# Shaping a minibinder for the bacterial arginine repressor

The target is a bacterial arginine repressor, with this sequence: MSKLSRHAAIRDAITSHPVQNQDELRRLLFKRGHRVTQATLSRDIHELGLVKTGEGYQFPSSEDDSNAAWLPSVERLIREFVYDVKIAQNTVVVKTSAGSAQPVAAALDAEGWPEVVGTVGGDDTIFVVTPSNKDAEKLQSRIKELIA

The starting design is an 80-residue minibinder: SERERNRRLLAYARALLNIIISEAKKYGIKEAEEKARKALKEFEEYVREYGDDIEMAKEIIKEYGKKAEEIYEEIKEASQ

This is the structural model for those sequences.
Amino acid sequence: MSKLSRHAAIRDAITSHPVQNQDELRRLLFKRGHRVTQATLSRDIHELGLVKTGEGYQFPSSEDDSNAAWLPSVERLIREFVYDVKIAQNTVVVKTSAGSAQPVAAALDAEGWPEVVGTVGGDDTIFVVTPSNKDAEKLQSRIKELIA
Amino acid sequence: SERERNRRLLAYARALLNIIISEAKKYGIKEAEEKARKALKEFEEYVREYGDDIEMAKEIIKEYGKKAEEIYEEIKEASQ
């Protein structure tokens, strides 16, 4: 039984109705085919960051964008893998080391910079579409500063 | 949306695992390559089963982002 499969079962259990203690949670997991010890369940609760409230176990609120904090910044990837950047109208052409276009493009898409409408990444080249020629100039300058 | 943001972050994590495999191969670090390939395989299985679940997608991103960073640091140490 995989850890993430077990964690998914925990999520299902606690979102279906209030679950007030580990014994109750363990029994619900058993009904779903997950045989876990109390020790394993305690570790799972800790790893998932579950909090115990008057309404039972709950995930912490998603008040921040902590997902992005778990991955490297786009600036870090640009510094590491980008060696040149060019402009063609409202398209910024980003050159990376071989095989590195995909993670840089994915980082640009995920970062949410207003200059980035979208990207297409190949092996060593990314086309970044911007909203305007001025935005392409801003993005090019920003990337040049990072790789200088 | 939160679902769309998670989808983009999952794609980013996938891309990181792939480049880490390529970097490990480039420097001939077999242990890191094996770890990265195993991590990518597990990642894809979890995304297939749980990637549409908002909270589970966050868990996948967190776990495999940490693994990617750990393996990348191993490559850097071994390649110096």

The binder has three helices. Helix 1 lies against a largely nonpolar target surface that includes L71, P72, L77, P103 and A106. Helix 2 and the following loop meet the target's N-terminal helix, from L4 to R11, while helix 3 runs from there past target W70 to R76 and E80.

All structures and binding outcomes here are computational predictions, not measurements. Each trial makes replacements in the running best and is compared with it. A "position" always belongs to the binder.

## Helix 1 and the flanking contacts

How does the starting design respond to L to Y at position 9 and L to W at position 16, both in helix 1?

It ranks about the same, so neither is kept. Binder Y9 stays against target N67 but trades L71 for A68 and A110. Binder W16 retains the leucine's contacts with target P72 and L77 and extends to F81. The larger rings reach more surface without a net benefit here.

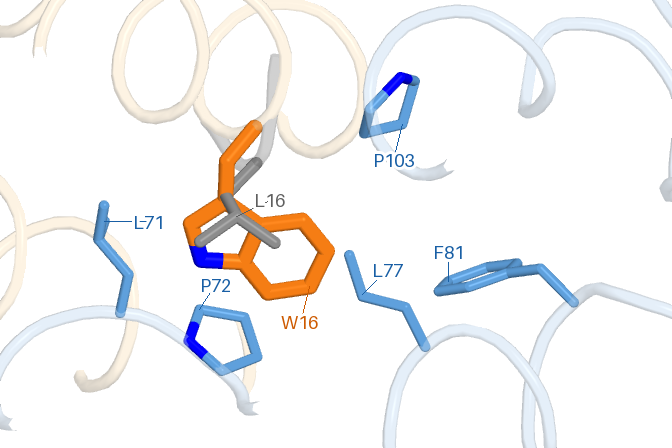
L to W at position 16 is shown near target P72, L77 and F81, with the old side chain gray, the new one orange and target residues blue. The close-ups each come from a single predicted structure, whose polar contacts are dashed; the text follows the consensus of the predictions, so the two can differ.

What follows from K to Q at position 58 and K to M at position 62, in helix 3?

The design ranks far worse and is dropped. Both lysines lay against target W70, with binder K58 also touching target N67. The variant cannot be placed reliably on the target, so there are no new contacts to show which replacement is responsible.

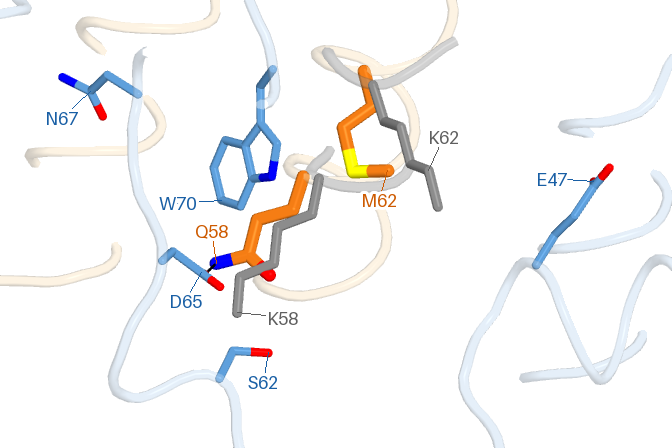
K to Q at position 58 and K to M at position 62 appear with target N67 and W70.

What if L to Y at position 9 is paired with Y to L at position 46, in helix 2?

This pair ranks far worse, leaving the start as the running best. Binder L9 touched target N67 and L71, and binder Y46 rested on target L4; now no dependable arrangement emerges. Since Y9 was tolerated earlier, suspicion falls on the loss of the ring at position 46.

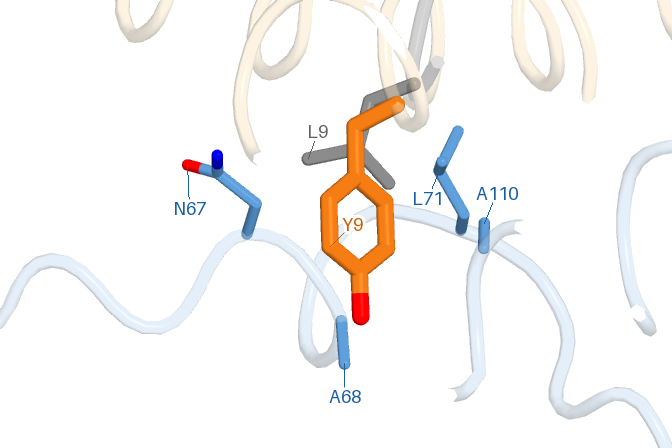
L to Y at position 9 is drawn with target N67, A68, L71 and A110.

How do R to K at position 8 and Y to F at position 12 fare in helix 1?

They rank better and enter the running best. Binder K8 touches target A110, as the arginine did. Binder F12 loses the hydrogen bond to the backbone of target P72 but lies against that proline, keeping target L71, L77, A106 and A107. These nonpolar surroundings may prefer a side chain without a hydroxyl, though neither replacement is tested alone.

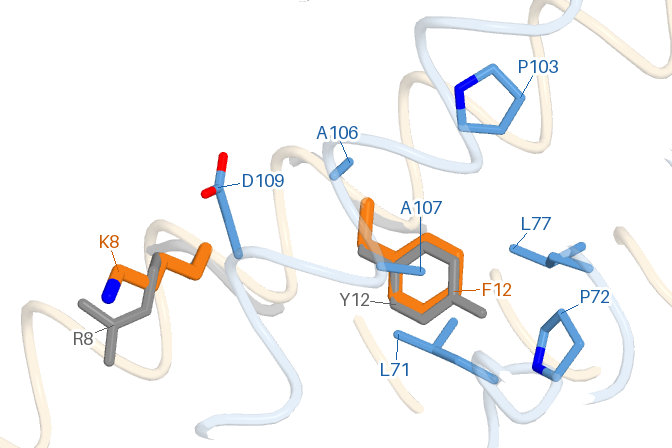
Y to F at position 12 and R to K at position 8 appear with target L71, P72, A106 and D109.

Where does the design stand after R to K at position 5, in helix 1, and Y to I at position 72, in helix 3?

Its rank hardly moves, and the running best stays. Position 5 gives up a salt bridge to target D65, and position 72 a hydrogen bond to target E80. Both new side chains only graze the target, suggesting that those polar links are dispensable.

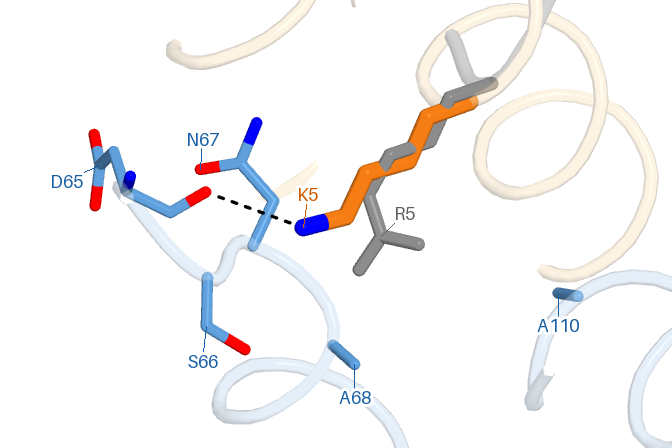
R to K at position 5 is shown near target D65, S66 and N67.

What comes of L to M at position 16 together with K to W at position 66, in helix 3?

The result ranks far worse and is discarded. Binder M16 keeps target P72 and adds L77, while binder W66 lies on target W70 as the lysine did. Elsewhere, binder K62 loses a hydrogen bond to the backbone of target E47. These modest shifts do not explain so large a fall.

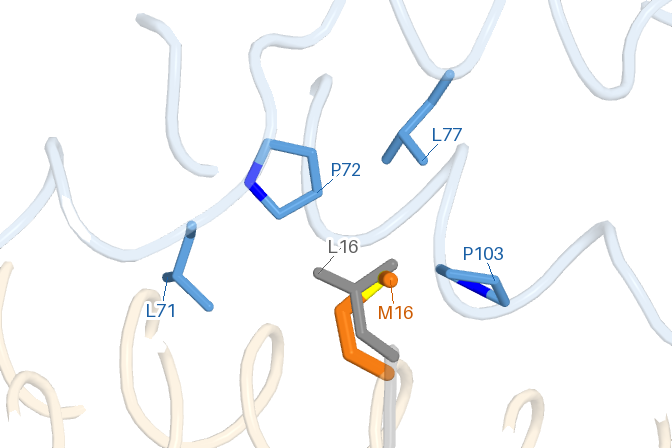
L to M at position 16 is drawn beside target P72 and L77.

How does helix 1 take F to L at position 12 and I to F at position 19?

The design ranks better and becomes the running best. Binder L12 releases target P72 and L77, keeps L71, A106 and A107, and gains P103. Where binder I19 touched only target P103, F19 also reaches F81, G99 and S100. Moving the aromatic bulk along the helix plausibly fits this surface more closely, but the credit belongs to the pair.

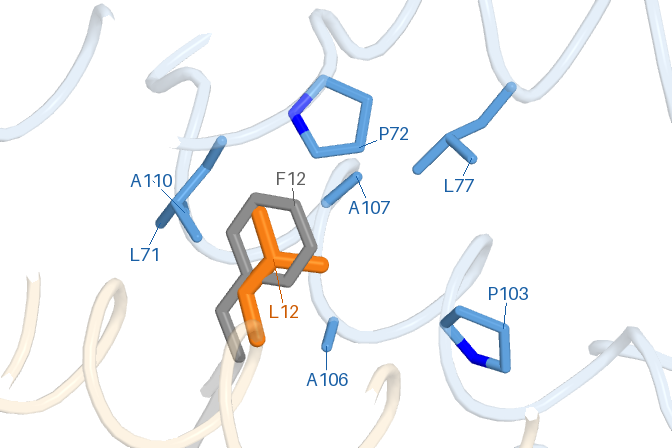
F to L at position 12 appears among target L71, P103, A106 and A107.

## Around the target's W70 and L71 loop

What does G to W at position 65, in helix 3, do on its own?

It ranks far worse and is not retained. The glycine only brushes target W70 and L71, and with tryptophan the complex has no trustworthy predicted arrangement. A likely reading is that the helix passes too close to this loop to accommodate a large ring.

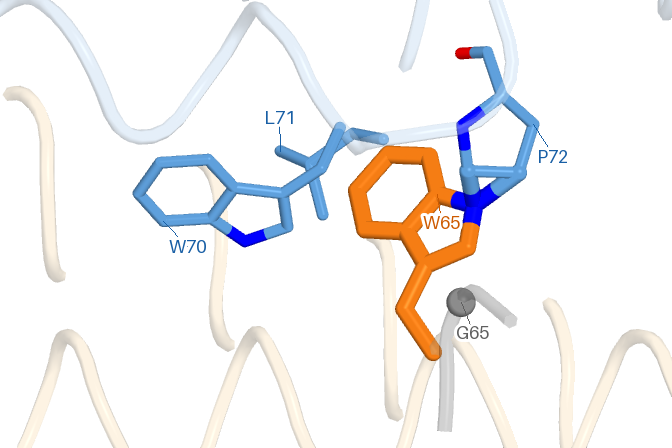
G to W at position 65 is shown with target W70, L71 and P72.

How does L to Y at position 9 fare as a single replacement?

The ranking is essentially unchanged, so leucine stays. Tyrosine preserves the contact with target L71 and adds N67, A68 and A110, while binder K8 loses its hydrogen bond to the backbone of target D109. Touching more residues need not improve predicted binding.

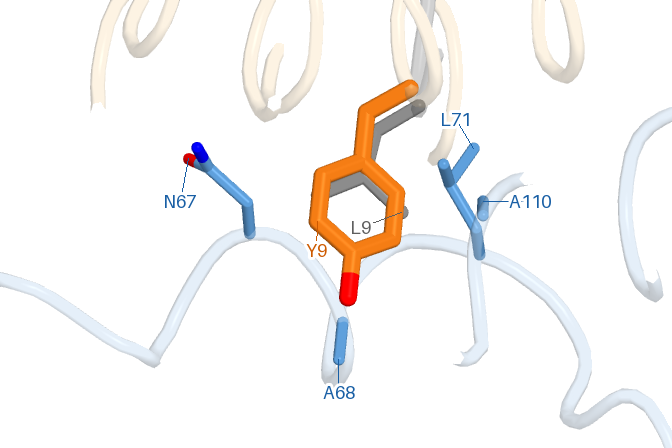
L to Y at position 9 appears beside target N67, A68, L71 and A110.

What happens with G to L at position 65?

The variant ranks far worse, and glycine remains. Leucine makes fuller contact than glycine did, resting on target L71 and P72, but binder L12 loses target L71 and binder L16 loses target P72. The added side chain seems to compete with helix 1 for the same loop.

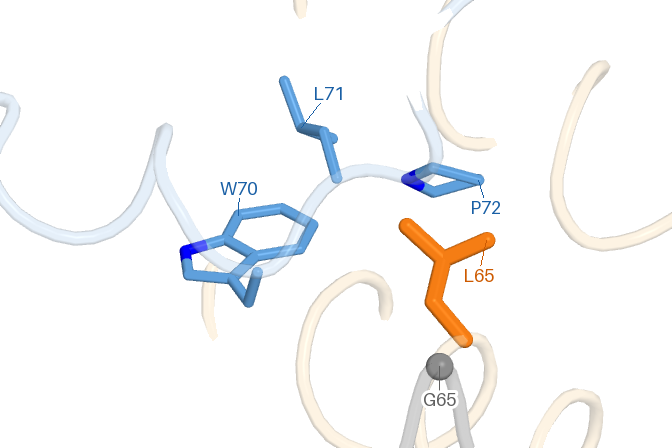
G to L at position 65 is drawn against target W70, L71 and P72.

What about D to S at position 53, in the loop before helix 3, with G to K at position 65?

This ranks far worse and is set aside. Serine turns the salt bridge with target R11 into a hydrogen bond. Binder K65 leans on target W70, and binder L12 again loses target L71. The lost charge pair may contribute, but crowding at position 65 would fit the results with tryptophan, leucine and lysine alike.

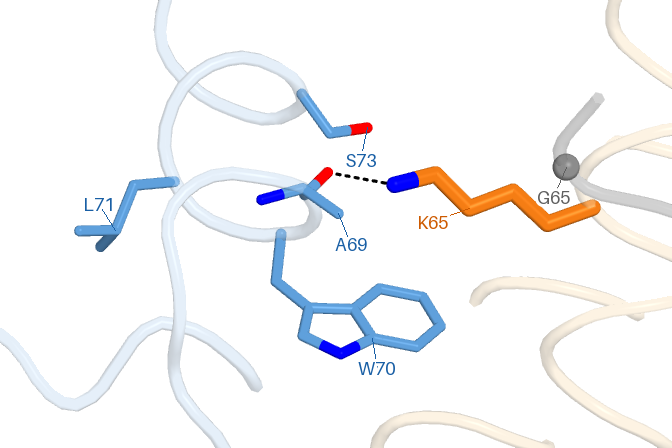
G to K at position 65 is shown near target W70 and L71.

## The faces of helices 1 and 3

How does the running best respond to L to W at position 16 alone?

It ranks better, and W16 is carried forward. Leucine touched target P72 and P103; tryptophan spans P72, L77 and F81, a nonpolar patch that seems suited to its broad ring. Binder A13 also gains target L71. The same replacement brought no gain alongside Y9 in the starting design. Perhaps it helps now because the smaller binder L12 leaves target L77 available.

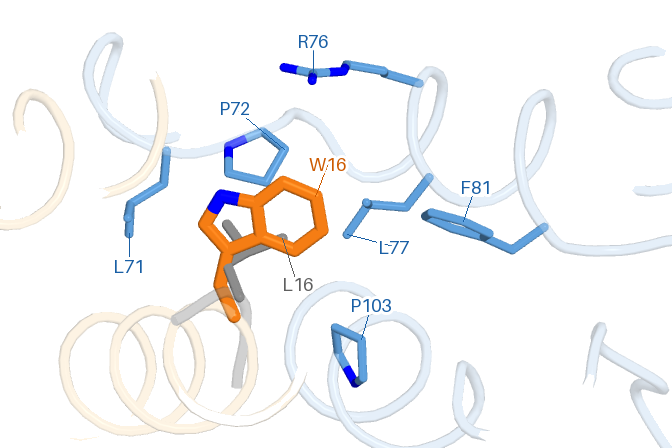
L to W at position 16 appears with target P72, L77 and F81.

What is the effect of E to Y at position 55 and K to L at position 66, both in helix 3?

The design ranks about level, and neither is adopted. Position 55 still meets target F59 and position 66 still meets target W70, although binder E63 loses its salt bridge to target K3. Neither of the replaced charges appears essential.

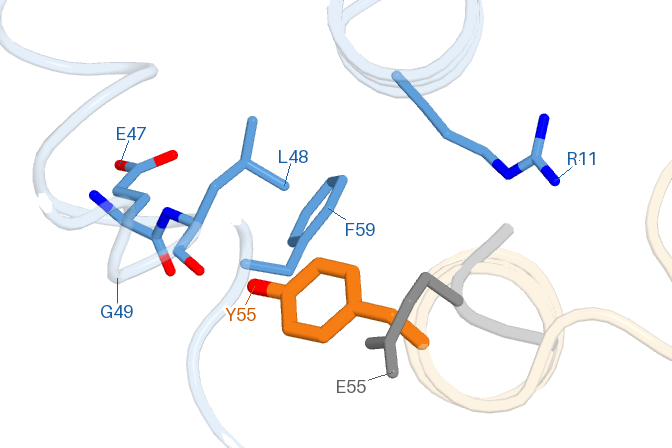
E to Y at position 55 is drawn near target R11, L48 and F59.

Where do W to Q at position 16 and K to Y at position 62 leave the design?

It ranks far worse, so the running best holds. Glutamine keeps target P72 but loses L77 and F81, and binder F19 slips from target G99 and S100. Binder Y62 stays on target W70, adding a hydrogen bond to it and a contact with target N67. Lost nonpolar packing along helix 1 is the likelier cause, though the pair cannot be separated.

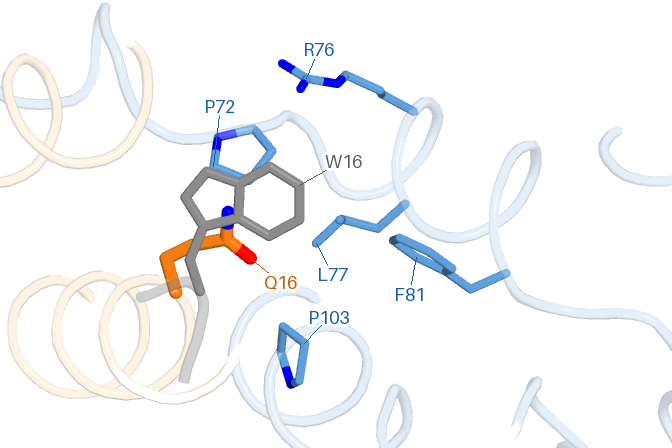
W to Q at position 16 is shown beside target P72, L77 and F81.

How do K to T at position 62 and E to D at position 69, in helix 3, compare with the running best?

They rank about the same and are left out. Threonine exchanges contact with target W70 for a hydrogen bond to the backbone of target N67. Aspartate gives up the salt bridge to target R76 and touches W70 instead. The gains and losses may roughly cancel.

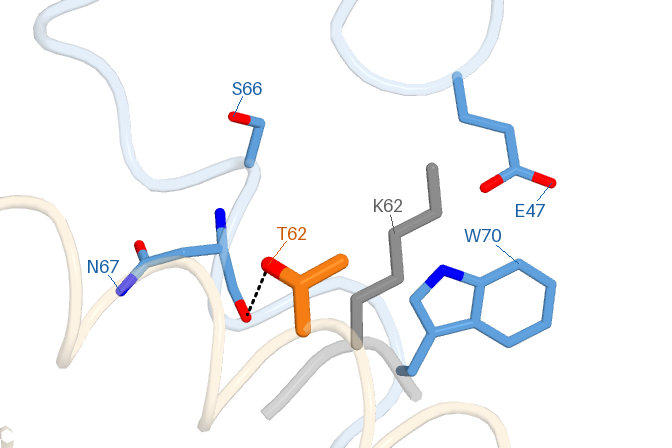
K to T at position 62 appears near target N67 and W70.

What results from L to A at position 12 combined with E to Y at position 59, in helix 3?

The combination ranks worse and is not kept. Alanine retains only target A106, losing L71, P103 and A107, and binder L9 also loses target L71. Binder Y59 preserves the glutamate's contacts with target L4 and H7, including the hydrogen bond to H7, and adds L48. This points to an underfilled space at position 12, without proving it.

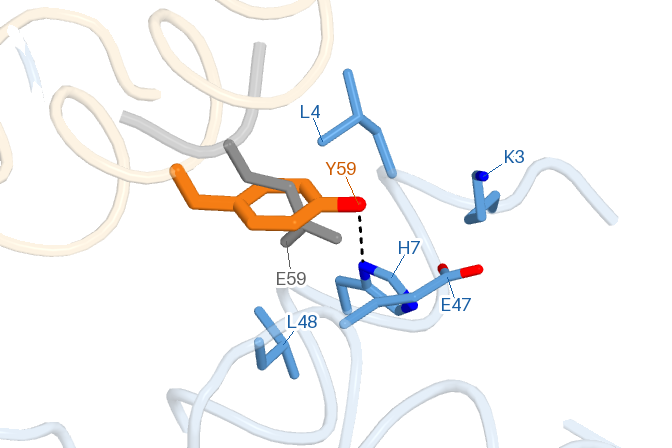
E to Y at position 59 is drawn with target L4, H7 and L48.

How does A to L at position 15, in helix 1, turn out?

It ranks far worse, so alanine stays. The alanine's methyl group sits against target Q102 and P103, whereas leucine touches only Q102. The longer side chain probably cannot fit where the two helices approach closely.

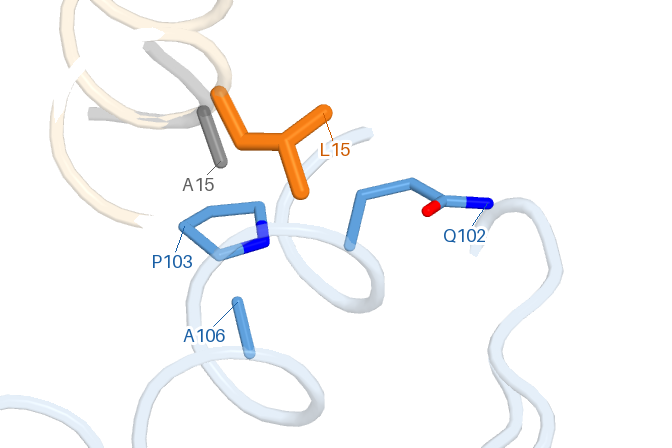
A to L at position 15 is shown with target Q102, P103 and A106.

What do A to P at position 11 and A to Y at position 13 do in helix 1?

They rank far worse and are rejected. Binder A11 skimmed target A106 and binder A13 lay against target L71, but the variant finds no convincing placement. Proline lacks the backbone NH that a helix uses for hydrogen bonding, and tyrosine may crowd the target loop; either could be responsible.

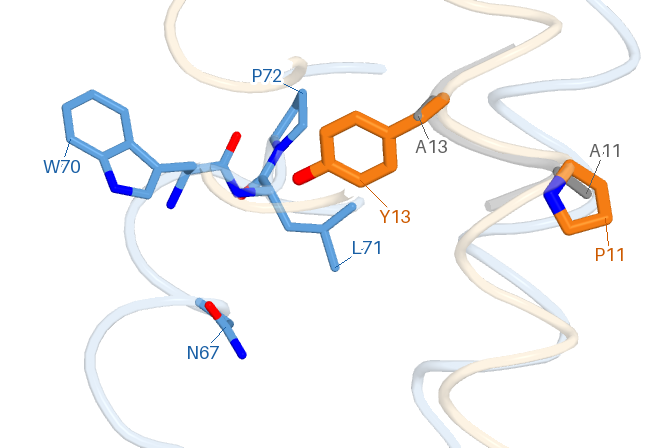
A to P at position 11 and A to Y at position 13 appear near target W70, L71 and P72.

## The whole interface

The best design overall has this sequence: SERERNRKLLALARAWLNFIISEAKKYGIKEAEEKARKALKEFEEYVREYGDDIEMAKEIIKEYGKKAEEIYEEIKEASQ

It carries R to K at position 8, Y to L at position 12 (by way of F), L to W at position 16 and I to F at position 19. It ranks far better than the start, and its interface is predicted with confidence.

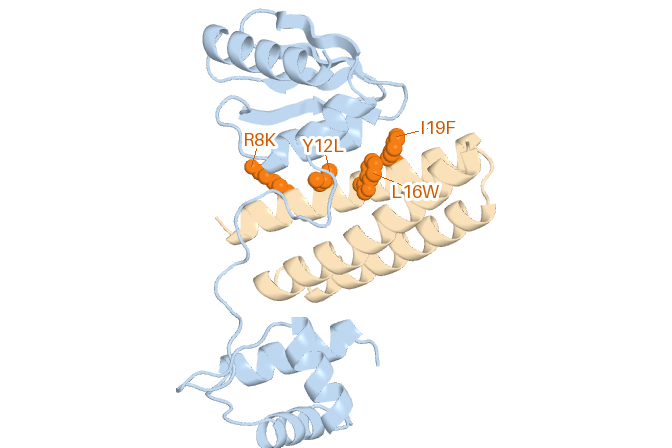
The final complex shows the target in pale blue and the binder in pale orange, with side chains that differ from the start as orange spheres.

The predictions favor a nonpolar face on helix 1, with each side chain sized to its place. That means leucine at position 12 against target L71, P103, A106 and A107, tryptophan at position 16 across target P72, L77 and F81, and phenylalanine at position 19 against target F81, G99, S100 and P103. Of these, only the tryptophan's benefit is shown in isolation.

Around that face, the favored design keeps binder Y46 on target L4, binder D53 paired with target R11, and lysine at position 58. Each was replaced only within a pair that ranked far worse, so keeping them is a precaution. Positions 5, 9, 55, 69 and 72 tolerate the alternatives tried, at least in some combinations, without a gain.

The predictions also favor small residues where the chains appear to pass closely: glycine at position 65 and alanine at position 15. They argue against added bulk at either site and, less directly, against alanine at position 12, glutamine at position 16, and proline at position 11 combined with tyrosine at position 13.